# Reshaping a nanobody against a Streptomyces carrier domain

The target is a carrier domain-containing protein from Streptomyces, possibly just one domain of it. The site combines an extended N-terminal strand with an adjoining helical surface. All structures and outcomes here are computed, so they forecast binding rather than measure it.

Target sequence: MIQATGRTELPEPLVALLVHHLDMPVSRSRVTPEATFESLGMDSLALRELVVAAEDEFGVVLPDAALDLSPASTLGEAARAFCDAS

Starting binder, a 123-residue nanobody: QVQLQESGGGLVQPGGSLRLSCAASGDTRILITVGWYRQAPGHQRELVAVKRVALPPEYTESVKGRFTISRDNARKMVYLQMNSLKPEDTAVYYCNAEIWGPSGPYWDYDDYWGQGTQVTVSS

The two are predicted to dock like this:
Amino acid sequence: MIQATGRTELPEPLVALLVHHLDMPVSRSRVTPEATFESLGMDSLALRELVVAAEDEFGVVLPDAALDLSPASTLGEAARAFCDAS
Amino acid sequence: QVQLQESGGGLVQPGGSLRLSCAASGDTRILITVGWYRQAPGHQRELVAVKRVALPPEYTESVKGRFTISRDNARKMVYLQMNSLKPEDTAVYYCNAEIWGPSGPYWDYDDYWGQGTQVTVSS
């Protein structure tokens, strides 16, 4: 497979993990950096489970400040936290 | 800058085993798609194994059941366990990874490649 370079509004690996963990079919148009986790139907427990899954898959541990993520947080904020933790 | 470095190649007899390692170092943010490719003399580089986020590993047909890709997330290591090696597995093996990072309001990604490690299976 030939590698690609490109630009996206969110890291595709995070989007893939999010979609895998949602209970509903979701239009990719709703998965934006400005969307909140609660707007996609996630509560605090679901978000914690997603964070644990992302830490395992990405090989990172989020710092204490990034553990302030809540359902009101945006997908963009979460993406930044994972990038900065690495 | 990100660097990938393979190790573990060498000369083995048919039926033997080798474990290739790939160490990712430098400014590694999110290491998300990892893979192994190989190139034999006179052939195009071909996919051997790839692991994408949230999906099971995929293998080219000729190595299924014999090769296993794995990774150590904490150490940023990628492995290829190669069992039941055959002369047709002789090639230079390359580690590949996709890495993502922020770029203003966007995210950029690029592929990185190692220098390669020679595997020779002599009959």
């Amino acid at each position: 497979m030939i590698q690609a370079t490109g630009r996206t509004e969110l890291p595709e690996p995070l989007v893939a993990l999010l979609v895998h963990h949602l209970d509903m079919p979701v239009s990719r148009s709703r998965v934006t950096p400005e969307a909140t986790f609660e707007s996609l139907g996630m509560d605090s427990l679901a978000l914690r489970e997603l964070v644990v899954a992302a830490e395992d898959e990405f090989g990172v541990v989020l710092p204490d400040a990034a553990l302030d993520l809540s359902p009101a947080s945006t997908l963009g904020e979460a993406a930044r936290a994972f990038c900065d933790a690495s | 800058q990100v660097q990938l470095q393979e190790s573990g190649g060498g000369l083995v007899q048919p039926g033997g085993s080798l474990r290739l390692s790939c160490a990712a170092s430098g400014d590694t943010r999110i290491l998300i798609t990892v893979g192994w490719y190989r190139q034999a003399p006179g052939h195009q580089r071909e996919l051997v194994a790839v692991k994408r986020v949230a999906l099971p590993p995929e293998y080219t047909e000729s190595v299924k059941g014999r090769f296993t890709i794995s990774r150590d997330n904490a150490r940023k290591m990628v492995y290829l366990q190669m069992n039941s090696l055959k002369p047709e597995d002789t090639a230079v093996y390359y580690c590949n990874a996709e890495i993502w990072g922020p770029s203003g309001p966007y995210w950029d990604y690029d592929d990185y490649w190692g220098q390669g490690t020679q595997v020779t299976v002599s009959s």

Numbering is sequential along each chain, with no antibody scheme. Every edit is to the binder, and each variant is built on and compared with the working design, the best so far.

## Variant 1

If the binder undergoes Tyr106→Asn and Asp111→Glu, its complex is predicted to form far less readily. In CDR3, Tyr106 lies against target Arg7, Thr8 and Glu9, and Asp111 against Gln3. The variant finds no reliable placement. Losing the broad ring may be the cost, though the edits cannot be separated.

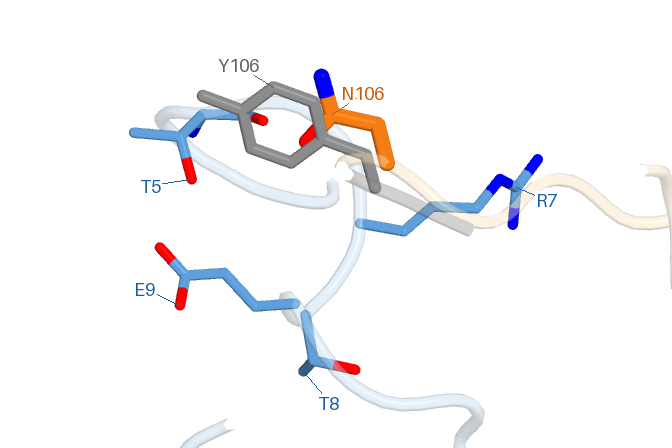
Tyr106→Asn near target Arg7, Thr8 and Glu9, with the old side chain gray, the new one orange and the target blue. Dashes in these pictures mark polar contacts in a single prediction; some don't hold up in repeat predictions, and the text doesn't count them.

## Variant 2

Given Tyr109→Leu and Asp111→Arg, the binder is predicted to bind worse. Tyr109 rests on target Thr5 and Gly6 and pairs with the Gly6 backbone. Leucine could in principle keep that pairing, but no convincing complex emerges to show what changes. The starting design stays.

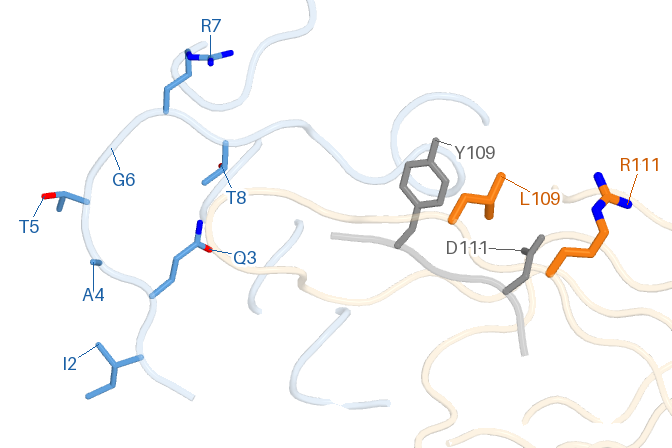
Tyr109→Leu and Asp111→Arg along target Ile2 to Thr8.

## Variant 3

Ile30→Tyr with Ile32→Ala, both in CDR1, is predicted to enhance affinity. Ile30 touches target Phe58 and Cys83; tyrosine keeps Phe58 and hydrogen-bonds to the Phe82 backbone. Ala32 gives up Phe58 but holds Pro13. A ring with a polar tip plausibly suits this hydrophobic patch, and the smaller neighbor may make room. This becomes the working design.

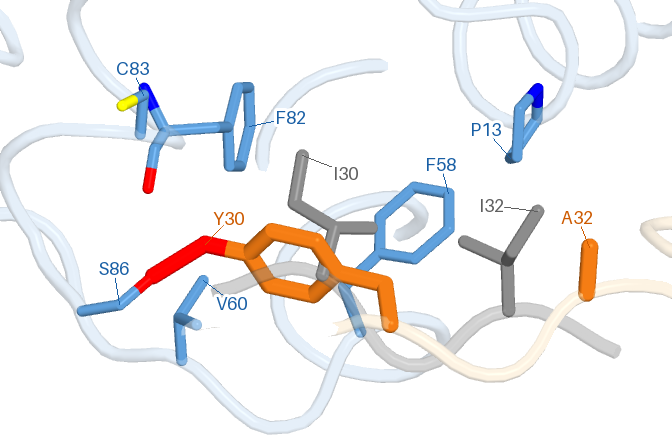
Ile30→Tyr and Ile32→Ala near target Pro13, Phe58, Phe82 and Cys83.

## Variant 4

The binder bearing Ser103→Gly and Tyr106→Trp is expected to stick far worse than the working design. Glycine removes the hydroxyl that bonds to target Arg7, while tryptophan enlarges the ring lying on Arg7 and Glu9. Either could upset the loop, and the model cannot place the variant with any certainty.

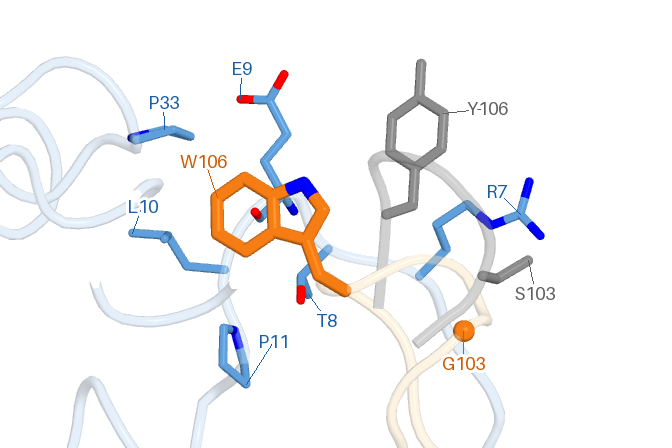
Ser103→Gly and Tyr106→Trp, overlaid on the earlier pose near target Arg7 to Pro11.

## Variant 5

In silico, Trp100→His with Tyr109→Lys looks like a large downgrade. Trp100 spans target Thr8, Pro11, Glu12 and Pro13, a surface that a smaller, more polar ring probably covers poorly. Lysine also replaces the ring over Thr5 and Gly6 with a charge. No dependable binding mode results.

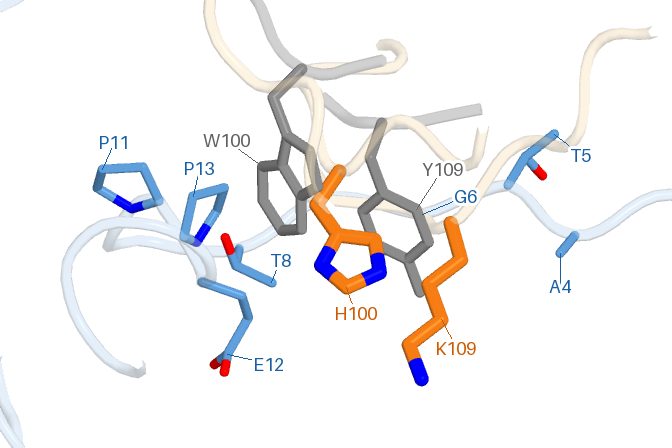
Trp100→His and Tyr109→Lys, overlaid on the earlier pose near target Thr5, Gly6, Pro11 and Pro13.

## Variant 6

With Asp108→Tyr and Tyr109→Phe in place, the binder is expected to bind worse. Asp108 forms a salt bridge with target Arg7, whereas tyrosine only grazes Gly6 and Arg7. Binder Ser103 loses its bond to Arg7 too. Phe109 keeps the old contacts and adds Ala4, so I suspect the loosened hold on arginine.

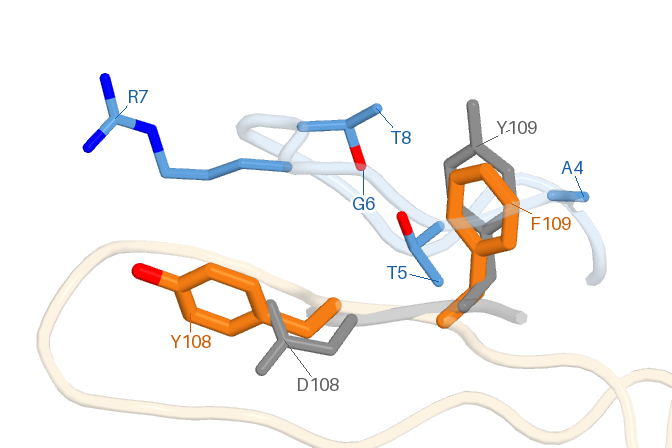
Asp108→Tyr and Tyr109→Phe beside target Ala4 to Thr8.

## Variant 7

If the binder undergoes Trp100→Gly and Pro102→Ala, the modelled complex forms far less readily. Glycine strips away the ring covering target Pro11 and Pro13, and alanine replaces the proline resting on Cys83. Both edits should also make CDR3 floppier, which may explain why no clear pose appears.

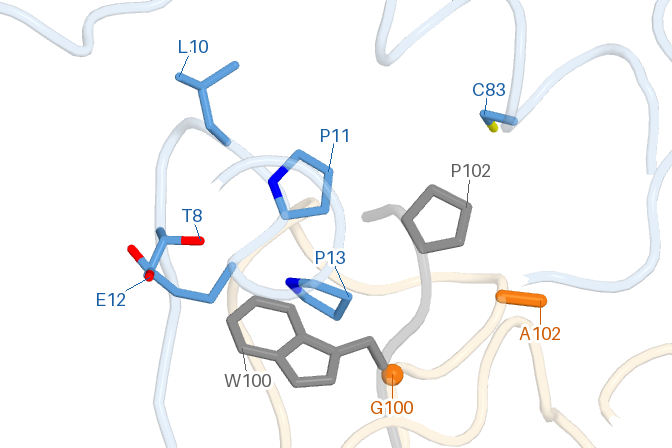
Trp100→Gly and Pro102→Ala, overlaid on the earlier pose near target Pro11, Pro13 and Cys83.

## Variant 8

Given Ala54→Gly and Asp110→Glu, the binder is predicted to bind worse. In CDR2, Ala54 sits against target Leu17 and His20; glycine merely brushes His20 and Glu57. Glu110 meets Thr5 just as aspartate does, so the missing methyl is the likelier cause.

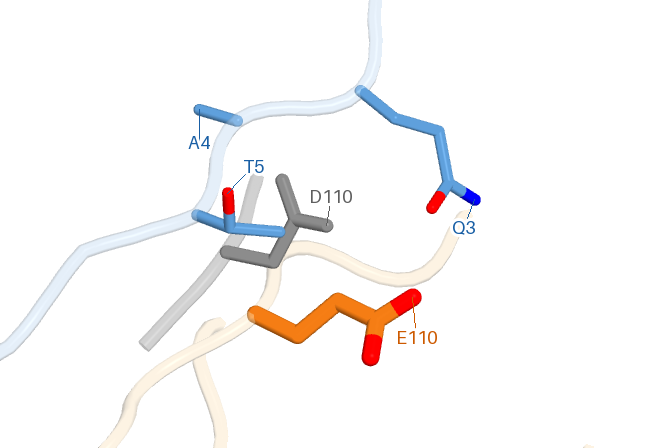
Asp110→Glu beside target Gln3, Ala4 and Thr5.

## Variant 9

Val53→Asp with Asp108→Tyr is predicted to reduce affinity sharply, leaving no well-defined complex. Val53 nestles among target Pro13, Ala16, Leu17 and Glu57. Variant 6 retains a pose despite Tyr108, so the further damage probably comes from putting a carboxylate on a hydrophobic patch beside another acid.

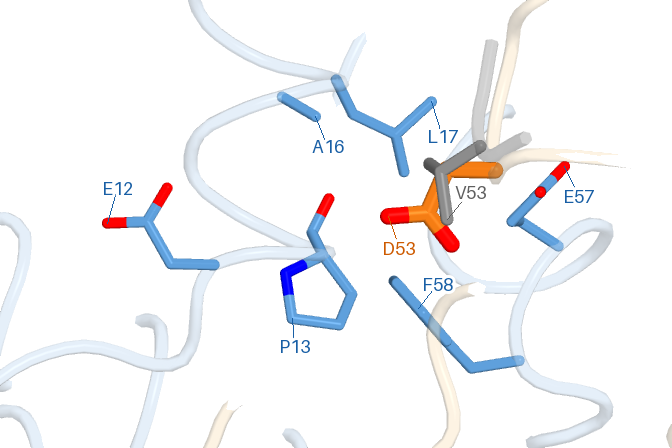
Val53→Asp, overlaid on the earlier pose among target Pro13, Ala16, Leu17 and Glu57.

## Variant 10

The binder bearing Trp107→Tyr and Asp111→Val is expected to stick less well. Tyr107 preserves the backbone pairing with target Thr8 and the contacts with Leu10, Pro11, Ala79 and Cys83, adding Glu9. Val111 keeps the backbone bond to Ala4 and leans on it. The contacts do not explain the decline.

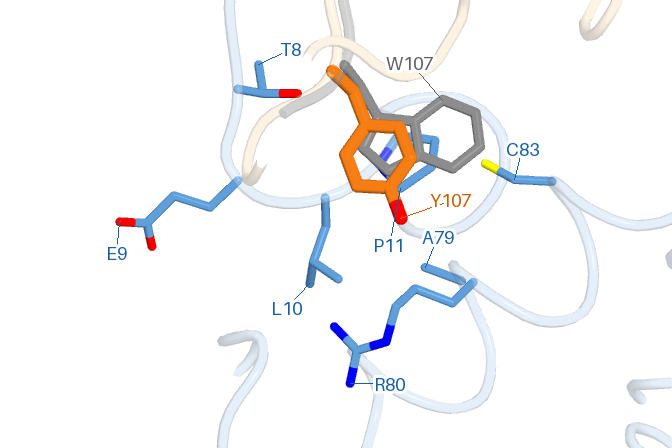
Trp107→Tyr near target Leu10, Pro11, Ala79 and Cys83.

## Variant 11

In silico, Tyr30→Val with Pro102→Leu looks like a downgrade. Valine touches target Pro13 and Phe58 but loses the bond to the Phe82 backbone. Leu102 keeps Cys83 and reaches Arg80, while neighboring Ser103 lets go of Arg7. The new packing apparently cannot repay the lost hydrogen bonds.

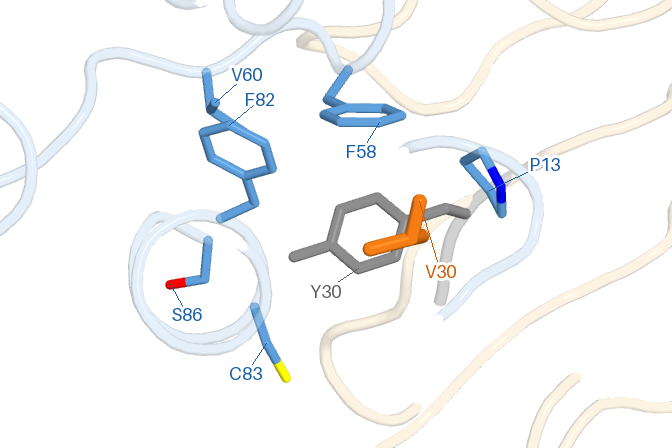
Tyr30→Val near target Pro13, Phe58 and Phe82.

## Variant 12

With Tyr30→His and Ser103→Gln in place, the binder's computed grip on the target weakens. His30 leaves target Phe58 for Val60, Ala85 and Ser86, bonding to the Ala85 backbone, while binder Leu31 settles onto Pro11, Pro13 and Phe58. Gln103 finds no lasting partner. The Asp108 salt bridge and packing on target Thr5 also disappear, suggesting a shift at CDR3's expense.

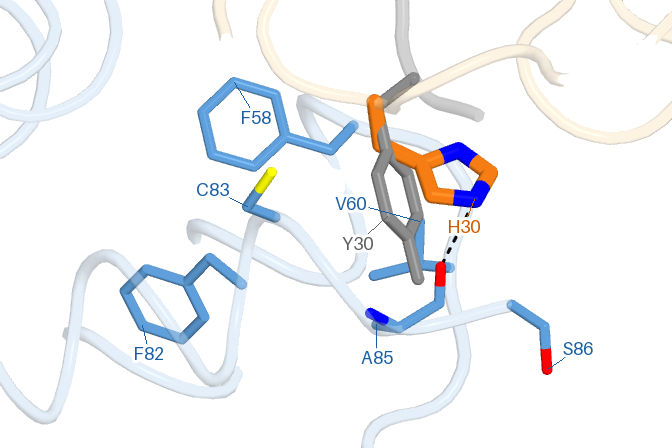
Tyr30→His near target Phe58, Val60, Ala85 and Ser86, with the old binder overlaid on the new pose.

## Variant 13

If the binder undergoes Trp107→Met and Asp110→Tyr, its complex is predicted to form far less readily. Flexible methionine may be a poor substitute for the flat ring between target Leu10, Pro11, Ala79 and Cys83. Without a trustworthy pose, the effect of tyrosine near Thr5 is unreadable.

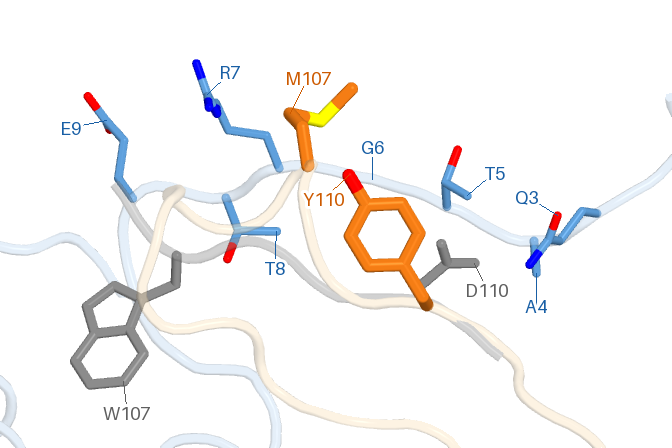
Trp107→Met and Asp110→Tyr, overlaid on the earlier pose along target Gln3 to Glu9.

## Variant 14

Given Pro105→Thr and Trp107→Tyr, the binder is expected to bind far worse. Pro105 only skims target Glu9, yet this variant has no settled pose, whereas variant 10, also with Tyr107, does. The proline may matter by shaping the loop.

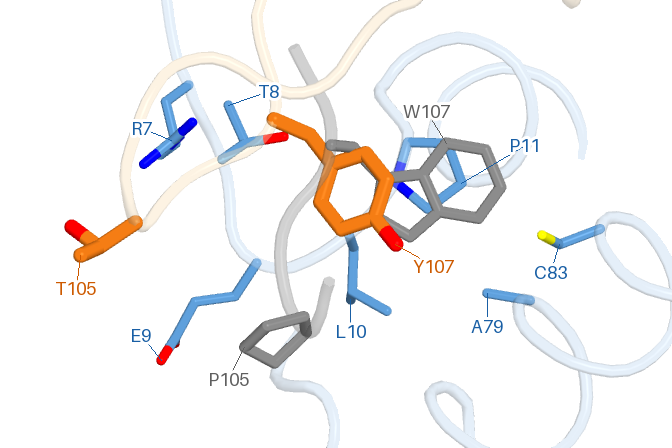
Pro105→Thr and Trp107→Tyr, overlaid on the earlier pose near target Glu9, Pro11 and Cys83.

## Variant 15

Tyr109→Ala with Asp111→Arg is predicted to enhance affinity. Ala109 now pairs with the backbones of both target Thr5 and Gly6, and the backbone bond at binder position 111 moves from Ala4 to Gln3. Binder Asp110 leaves Thr5 to join Tyr112 on target Ile2, and framework Trp113 pairs with Met1, although Ala54 loses Leu17.

The two chains thus zip together farther. Arg111 also appears in variant 2, beside leucine, hinting that alanine's small size permits this, though CDR1 differs there too. Both edits enter the working design.

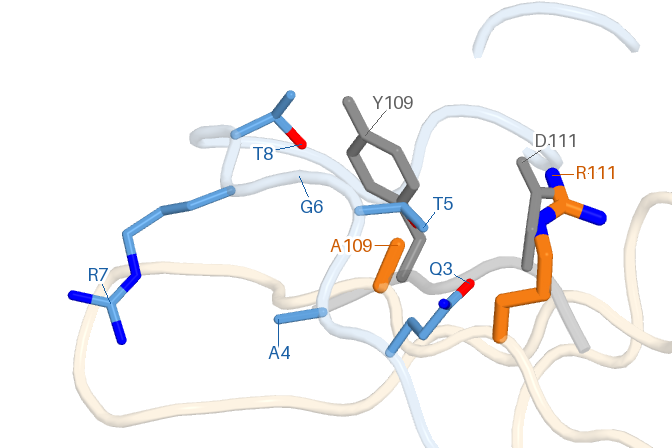
Tyr109→Ala and Asp111→Arg along target Gln3 to Thr8.

## Variant 16

The binder bearing Leu31→Ala and Asp110→Tyr is expected to stick better. Position 31 stays marginal, trading a light touch on target Phe58 for one on Pro13. Tyr110 covers Ala4 as well as Ile2, nonpolar partners that should suit a ring better than a carboxylate. Binder Arg29 gains a bond to the Cys83 backbone and Trp100 reaches Gly6 and Arg7, while Lys76 loses its bond to the Phe58 backbone. Neither edit is isolated, and both carry forward.

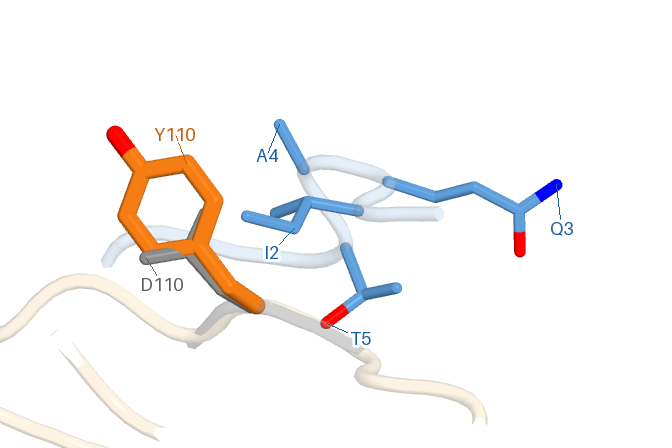
Asp110→Tyr beside target Ile2 to Thr5.

## Variant 17

In silico, Trp107→Glu with Tyr112→Arg looks like a large downgrade. Both put charges where rings meet nonpolar surface: Trp107 at target Leu10, Pro11, Ala79 and Cys83, and Tyr112 at Ile2. That mismatch may be why no credible complex forms. The working design stands.

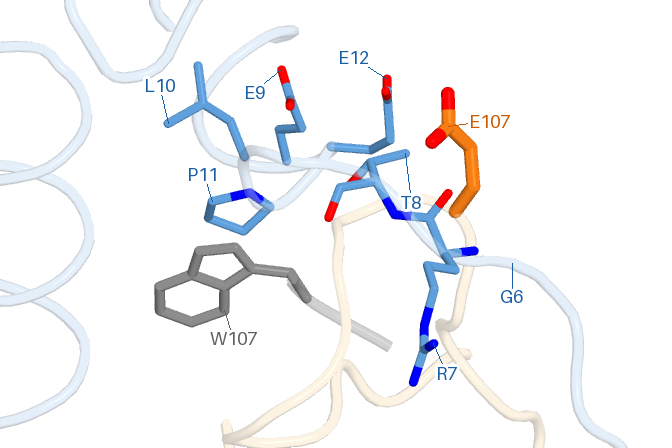
Trp107→Glu, overlaid on the earlier pose along target Gly6 to Glu12.

## What the target wants

The best design is variant 16, carrying Ile30→Tyr, Leu31→Ala, Ile32→Ala, Tyr109→Ala, Asp110→Tyr and Asp111→Arg. It is predicted to bind far better than the start, with moderate confidence in the modelled interface.

Final sequence: QVQLQESGGGLVQPGGSLRLSCAASGDTRYAATVGWYRQAPGHQRELVAVKRVALPPEYTESVKGRFTISRDNARKMVYLQMNSLKPEDTAVYYCNAEIWGPSGPYWDAYRYWGQGTQVTVSS

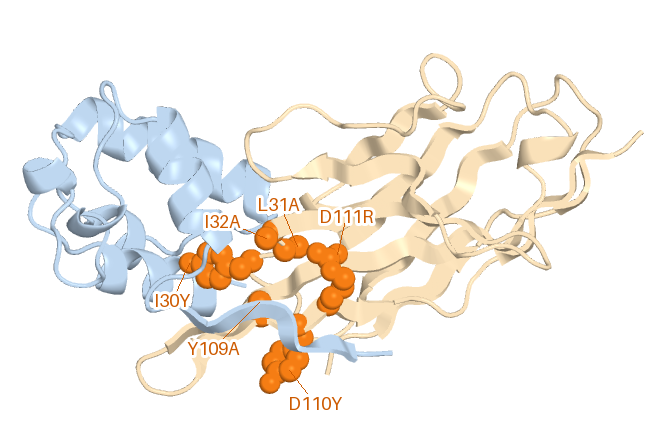
The final complex, target pale blue and binder pale orange, with side chains changed from the start as orange spheres.

The predictions favor a binder that pairs its backbone with the target's N-terminal strand, using residues 107, 109, 111 and 113. Here that works best with a small Ala109 and with tyrosines at 110 and 112 covering target Ile2.

Across the helical surface, they favor large aromatics: binder Trp100 over Pro11 and Pro13, Trp107 between Leu10 and Cys83, and Tyr30 against Phe58, accompanied by alanines at 31 and 32. Compact, nonpolar Val53 and Ala54 suit the target helix bearing Leu17 and His20. Target Arg7 appears to want binder Ser103's hydroxyl, Asp108's charge and Tyr106's ring.

The predictions argue against charges on the hydrophobic patches, shrinking either CDR3 tryptophan at the interface, replacing Pro102 or Pro105, and giving up the bonds to Arg7. Because every variant pairs two edits, each single-position preference remains an inference.